# Reshaping a nanobody against a helix-turn-helix protein

The target is a helix-turn-helix domain protein from Chitinophagaceae: MRKRRPSARRPIAQELSAAETEKLLNKIGKALKNKRQVRTTLESFSYEINVSRSAMTRYESGGDMYLSTFLKLLHGLDIKPEEFFKDV

The starting binder is a nanobody (VHH): QVQLQQSGGGLVQAGGSLRLSCAASGRTDSSRSVGWFRQAPGKEREFVGGIRAFLGTTTYADSVRGRFTISRDDAKATVYLQMNSLKPEDTAVYYCATGRILLGRFPESSFDIWGQGTQVTVSS

The two are predicted to dock like this:
């Protein structure tokens, strides 16, 4: 009789490393900045979509964000996600 | 570069309907929105309605809301303006235009490619 049940674990797929994640976020942030800066200023855009300037600076510098926040940014820029990711 | 070809205008009795077409030729990116504008003789050009690249959301000027409908056929690269319950006040040259908008706004300055215009005349 077992005194306690061992946990069952599924094999874990190869994980995206922290370094790889940071590199991808930096690419996304740079793309966001490039798409935004040719259209509007950081101050004007952040005010209009109700996102702080410090948060926008963080996102454009590779900071992590909720997917809903990301979609809010693309909606403000009127860029479809598939178009945005052609350059990432 | 893209060119816009318009069709579908003409003369119609008040209360009638017309459908205008705006067909894009050439290469276009998927993030361009389409706006419809009109200009009556002696008046400034005014916004009629538009369809956003993002989600295909439509918006309309108050003067046409409920009577005009914008739709898009991606396979034909064509945007339509269905005009119902037409009034003599709708008489104008109608233009479609494409451009990259910001924040869901359709100012004329956002539109750098314009169709040739089509006359719509509504008789009383």

The site centres on the target's loop from D78 to K80. Around it lie helical residues, including L74 to L77, P81 to E83, V38, R39 and E48, along with T40 in another loop. The binder meets this mixed charged and nonpolar surface with all three of its CDR loops.

All structures and outcomes here come from computation, not measurement. Numbering is sequential along each chain. Every swap is in the binder, and each mutant is compared with the reference, the best design up to that point.

## 1. What happens with R to G at position 52 and L to Q at position 102?

In CDR2, R52 hydrogen-bonds to target H75 and forms a salt bridge with D78. In CDR3, L102 rests against target R39, T40 and L77. The mutant comes out behind in the prediction. G52 and Q102 only graze the target, so lost polar bonds, lost packing or both may be responsible.

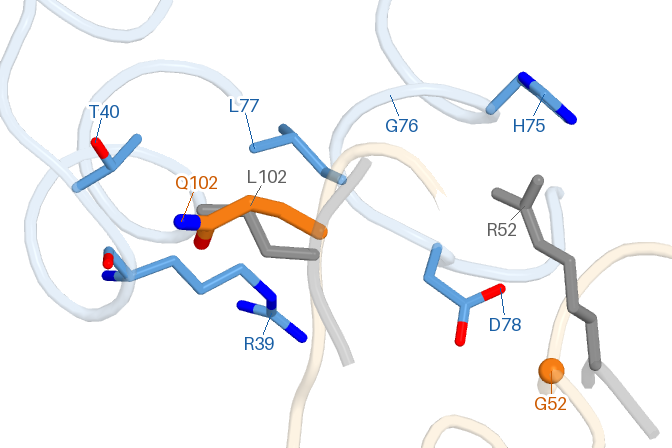
R to G at 52 and L to Q at 102 near target R39, T40, H75 and D78, with old side chains gray, new ones orange and target residues blue. Each close-up shows one of several predicted models, with close polar atoms joined by dashes; the text goes by what most predictions agree on, which may be fewer bonds.

## 2. What about S to A at position 33 and S to D at position 110?

S33 in CDR1 hydrogen-bonds to target D78, while S110 in CDR3 has no steady partner. This pair comes out ahead in the prediction and becomes the reference. A33 only brushes D78, but D110 forms a salt bridge with target R39. Binder F54 gains a backbone hydrogen bond to D78 as R52 loses its salt bridge there. The new charge pair plausibly helps, though neither swap is tested alone.

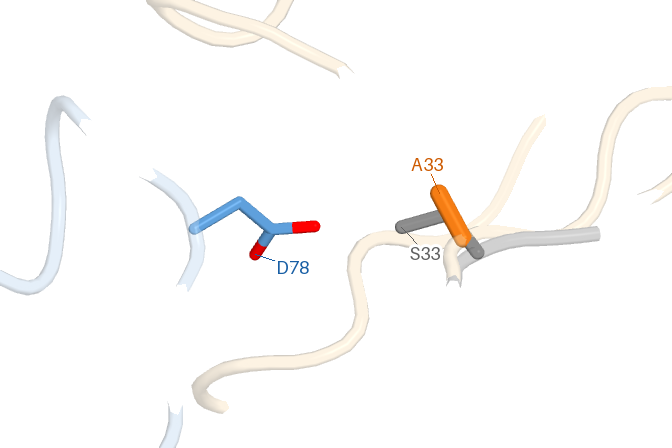
S to A at position 33, beside target D78.

## 3. How do R to L at position 100 and R to K at position 105 fare?

Both sit in CDR3. R100 makes a backbone hydrogen bond to target R39, despite their like charges, and a salt bridge with E83. R105 pairs with target E48. The prediction puts the mutant behind. L100 and K105 hardly reach the target, and the missing salt bridges are a likely cost. Lysine keeps the charge but not arginine's reach.

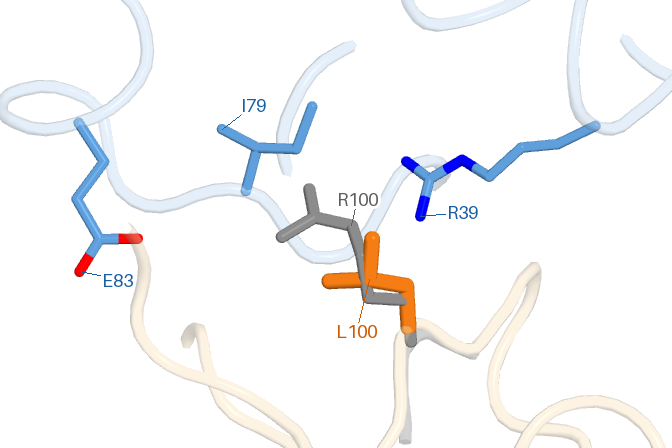
R to L at position 100, with target R39, I79 and E83.

## 4. What follows from R to Y at position 100 and L to I at position 102?

R100 links target R39 and E83, and L102 now lies against target R39, T40, F45 and L77. The mutant comes out far behind in the prediction. It finds no reliable placement on the target, so there are no contacts to explain why.

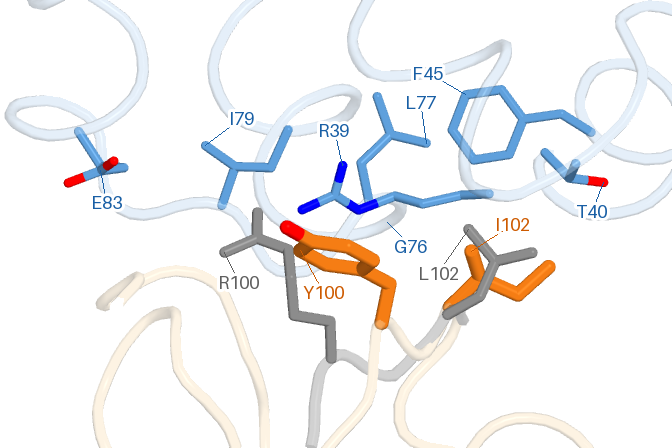
R to Y at 100 and L to I at 102, with target R39, T40, F45, L77 and E83.

## 5. What if L to Y at position 55 joins R to Y at position 100 and L to I at position 102?

L55 in CDR2 only skims target H75, while R100 and L102 flank target R39. The prediction is about level with the reference, which stays. Y55 lies along target K80, P81 and E82 and hydrogen-bonds to E82. Y100 packs against target V38 and R39, and I102 against R39, T40 and L77. Only Y55 separates this mutant from the previous one, so it accounts for the recovery, probably by adding an anchor.

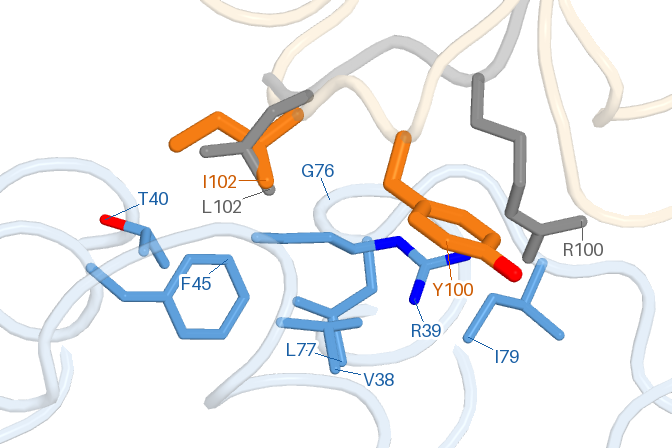
R to Y at 100 and L to I at 102, with target V38, R39, T40 and L77.

## 6. Where do A to E at position 53 and R to Y at position 100 lead?

A53 in CDR2 hydrogen-bonds through its backbone to target D78, and R100 contacts target R39 and E83. The pair lands far behind in the prediction. E53 keeps the backbone bond but presses against D78, possibly an unwelcome meeting of acids. Y100 covers target V38 and R39 but gives up the salt bridge.

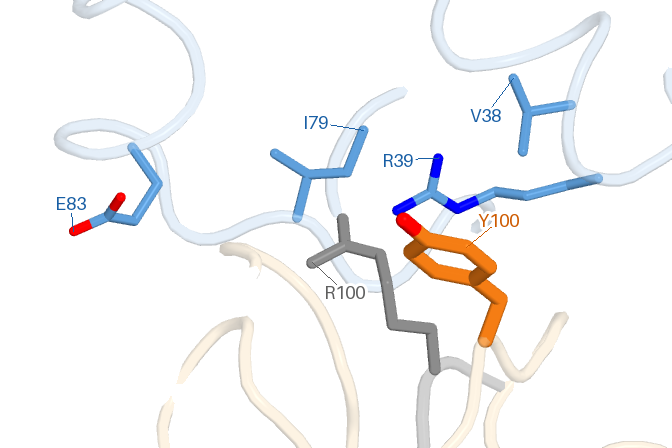
R to Y at position 100, with target V38, R39 and E83.

## 7. What comes of D to F at position 29 and A to L at position 53?

D29 in CDR1 is at the fringe of target E83, and A53 has its backbone bond to target D78. In the prediction, this mutant falls far behind, with no dependable binding arrangement. Crowding at position 53 is possible, but no contacts confirm it.

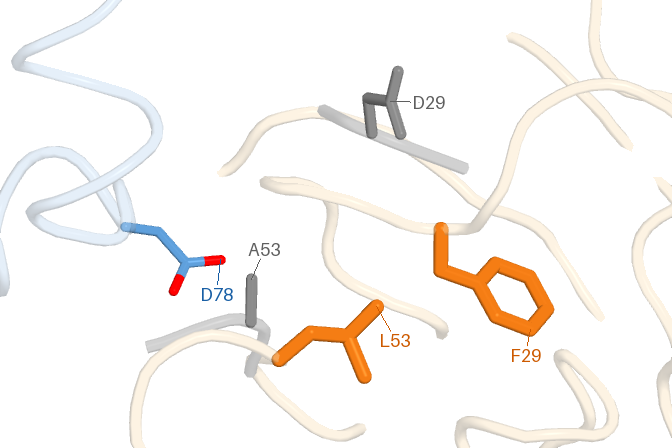
D to F at 29 and A to L at 53, with target D78.

## 8. How about R to S at position 100 and D to G at position 110?

Both old residues engage target R39, R100 through a backbone bond and D110 through a salt bridge. R100 also pairs with target E83. The mutant comes out far behind in the prediction. S100 scarcely reaches R39 and G110 has no steady contact. Binder I101 and L102 also lose contacts with R39, suggesting that CDR3's hold there loosens as a whole.

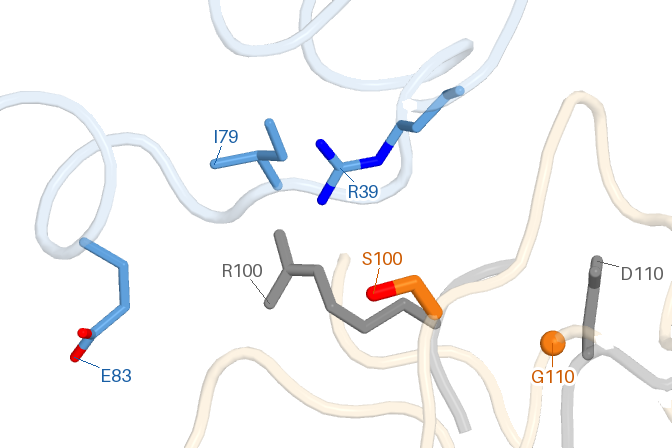
R to S at 100 and D to G at 110, with target R39, I79 and E83.

## 9. What do A to M at position 53 and R to Y at position 100 do?

A53 sits against target D78, and R100 spans target R39 and E83. The prediction leaves the mutant far behind and cannot place it with confidence. Each larger residue tried at 53 has fared badly, hinting at limited room, but each came with another swap.

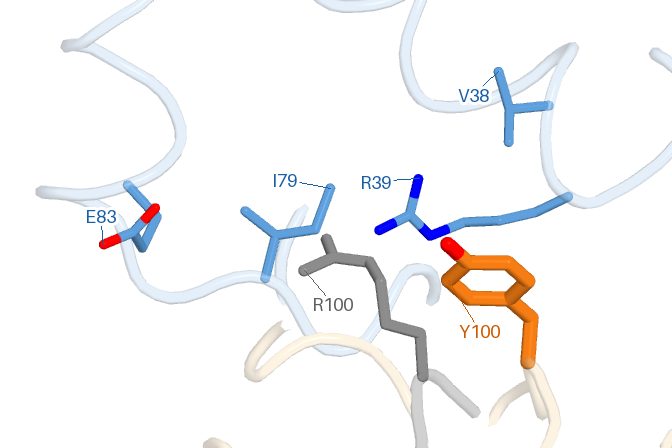
R to Y at position 100, with target V38, R39, I79 and E83.

## 10. What happens with A to S at position 33 and D to N at position 110?

A33 brushes target D78, and D110 pairs with target R39. This mutant comes out behind in the prediction. S33 regains its hydrogen bond to D78, and binder R52 its salt bridge, but neutral N110 finds no steady partner. The charge pair with R39 may matter more at this stage, though the two swaps remain entangled.

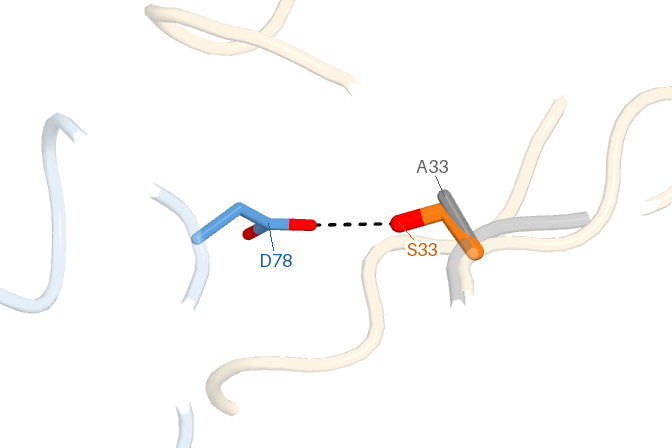
A to S at position 33, beside target D78.

## 11. How do R to T at position 52 and L to I at position 102 fare?

R52 hydrogen-bonds to target H75, and L102 packs against target R39, T40, F45 and L77. The prediction puts this mutant ahead, making it the reference. T52 only grazes target D78, I102 keeps the packing except with F45, and binder F54 now reaches target I79. A shorter residue at 52 may let F54 settle, but the contacts give no clear explanation.

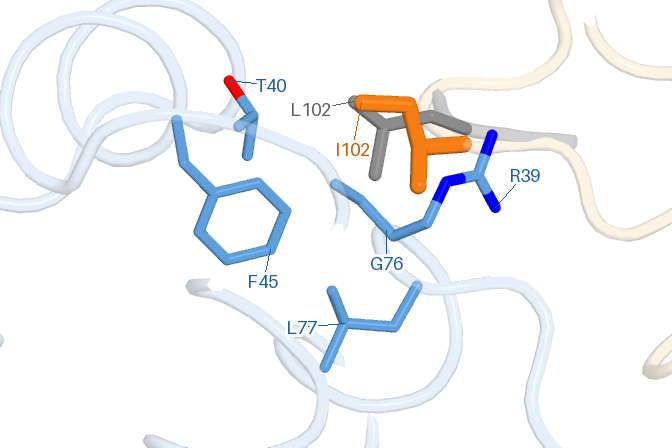
L to I at position 102, with target R39, T40, F45 and L77.

## 12. What about T to R at position 52 and R to N at position 100?

T52 makes little contact with target D78, and R100 has a backbone bond to target R39. The mutant ends up far behind in the prediction. R52 bonds again with target H75 and D78, while N100 barely meets R39. The restored bonds are evidently not enough, and a weaker hold on R39 may contribute.

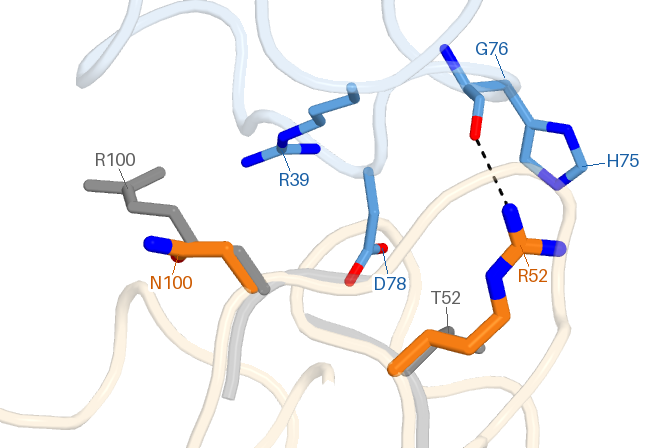
T to R at 52 and R to N at 100, with target R39, H75 and D78.

## 13. What follows from D to Y at position 29 and R to Y at position 100?

D29 skims target E83, and R100 bonds to target R39. The prediction is essentially unchanged, so the reference stays. Y29 has no steady contact, Y100 packs against target V38 and R39, and binder R27 gains a salt bridge with E83. Binder D110 loses its bridge to R39 and S31 its bond to target K80, so gains and losses may cancel.

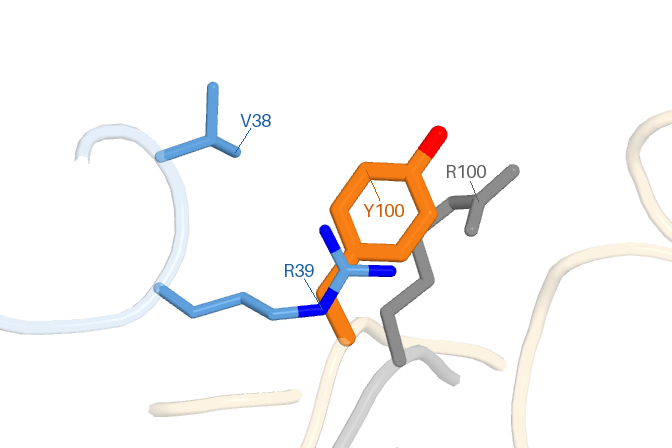
R to Y at position 100, with target V38 and R39.

## 14. Where do A to S at position 33 and I to D at position 102 lead?

A33 lightly touches target D78, and I102 covers target R39, T40 and L77. The pair comes out far behind in the prediction, without a trustworthy docked structure. Serine at 33 has been accommodated before, so suspicion falls on D102, which puts a charge where nonpolar packing was.

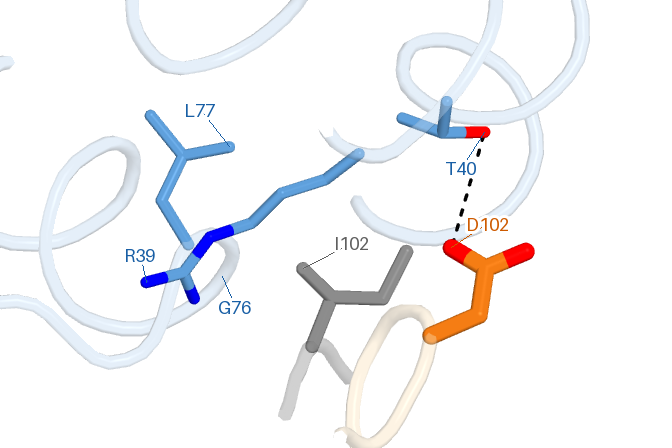
I to D at position 102, with target R39, T40 and L77.

## 15. What comes of T to R at position 52 and I to P at position 101?

T52 grazes target D78, and I101 in CDR3 packs against it. This mutant trails far behind in the prediction. R52 forms a salt bridge with D78, but P101 makes only faint contacts, and binder I102 and L103 each lose some packing. Proline may distort CDR3, although R52 could share the cost.

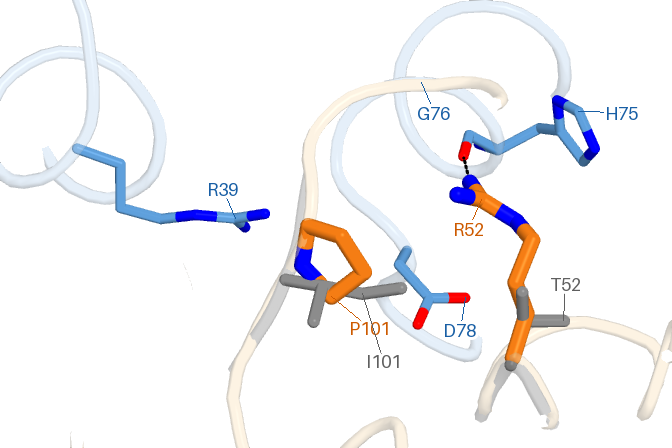
T to R at 52 and I to P at 101, with target R39, H75, G76 and D78.

## 16. What do D to K at position 29 and A to K at position 33 do?

D29 and A33 lie at the edges of target E83 and D78, respectively. The prediction places the mutant far behind, with no convincing fit to the target. Nearby acids do not guarantee a gain from lysine. Its length may be awkward at 33, but there are no contacts to check.

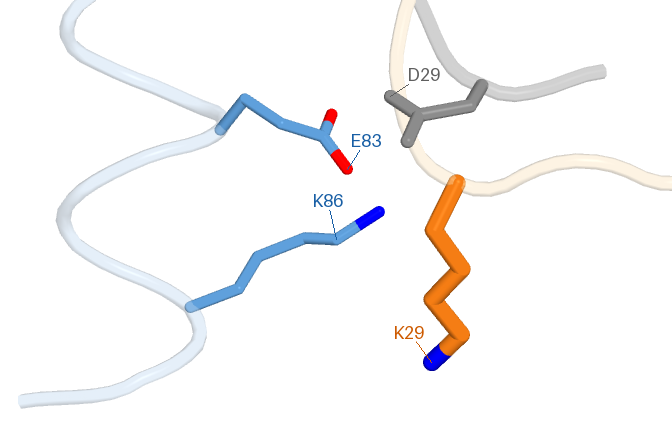
D to K at position 29 near target E83 and K86, with the mutant laid onto the earlier design's pose.

## 17. What if D to Y at position 29, L to Y at position 55 and R to Y at position 100 are combined?

D29 skims target E83, L55 rests on target H75, and R100 bonds to target R39. The mutant comes out ahead in the prediction and becomes the reference. Y55 packs along target K80, P81 and E82 and hydrogen-bonds to E82. Y100 covers target V38 and R39, Y29 stays clear, and binder R27 pairs with E83. Mutant 13 differs only at 55, so the gain belongs to Y55, whose ring and hydroxyl probably suit this partly polar patch.

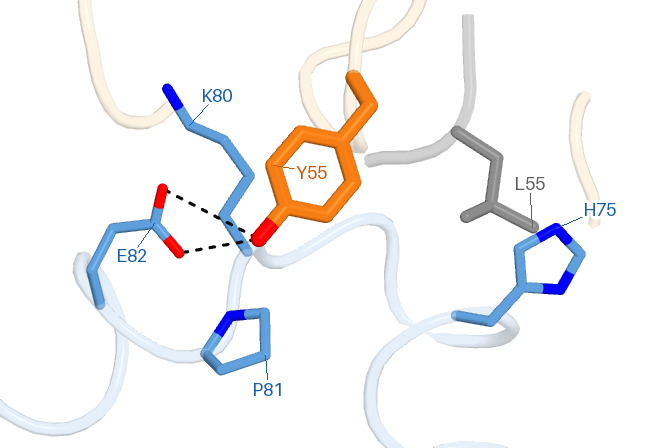
L to Y at position 55, with target H75, K80, P81 and E82.

## 18. How about A to F at position 33 and Y to N at position 55?

A33 brushes target D78, while Y55 lies along target K80 to E82 and bonds to E82. The mutant comes out far behind in the prediction and has no reliable placement. Losing the ring at 55, crowding at 33 or both could be the cause.

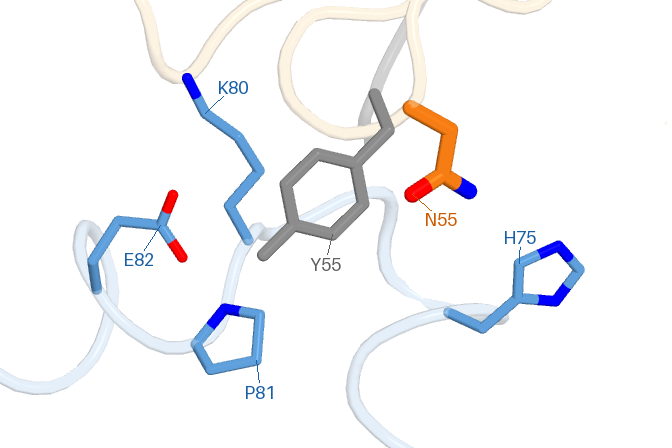
Y to N at position 55 near target K80, P81 and E82, with the mutant laid onto the earlier design's pose.

## What does this target want from a binder?

The best design overall is mutant 17: QVQLQQSGGGLVQAGGSLRLSCAASGRTYSSRAVGWFRQAPGKEREFVGGITAFYGTTTYADSVRGRFTISRDDAKATVYLQMNSLKPEDTAVYYCATGYIILGRFPESDFDIWGQGTQVTVSS

It carries Y29, A33, T52, Y55, Y100, I102 and D110. It comes out far ahead of the start in the prediction, with a confidently modelled interface.

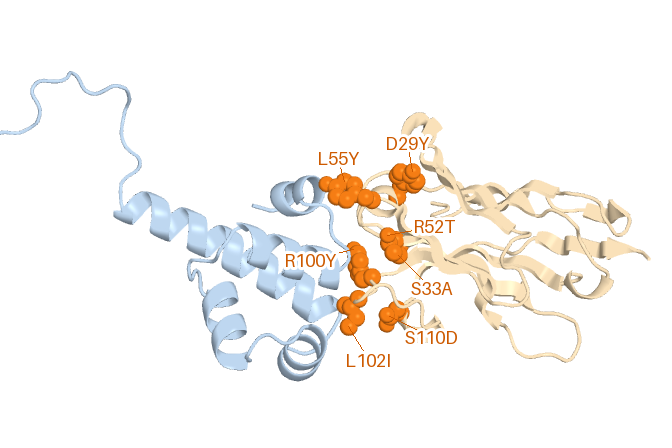
The final complex, with the target pale blue, the binder pale orange and side chains that differ from the start as orange spheres.

The predictions favor an aromatic CDR2. Binder F54 packs against target L74, H75 and D78 to K80, and the backbones of A53 and F54 bond to D78. Y55, the best-supported single swap, extends the contact to E82.

In CDR3, they favor nonpolar side chains at 101 to 103: I101 against target D78, I102 against R39, T40 and L77, and L103 against E48, with a backbone bond to G76. Tyrosine at 100 covers target V38 and R39, but it holds level or better only alongside Y29 or Y55.

Polar contacts line the edges. Binder R105 pairs with target E48, R27 with E83 and D87, and S30 hydrogen-bonds to E83. The earlier bridge from binder D110 to target R39 is absent from the final interface.

The predictions lean toward small residues at 33 and 53 and threonine at 52. They lean against serine, asparagine or leucine at 100, proline at 101, polar residues at 102 and asparagine at 55. These cautions come from combined swaps, so each remains an inference.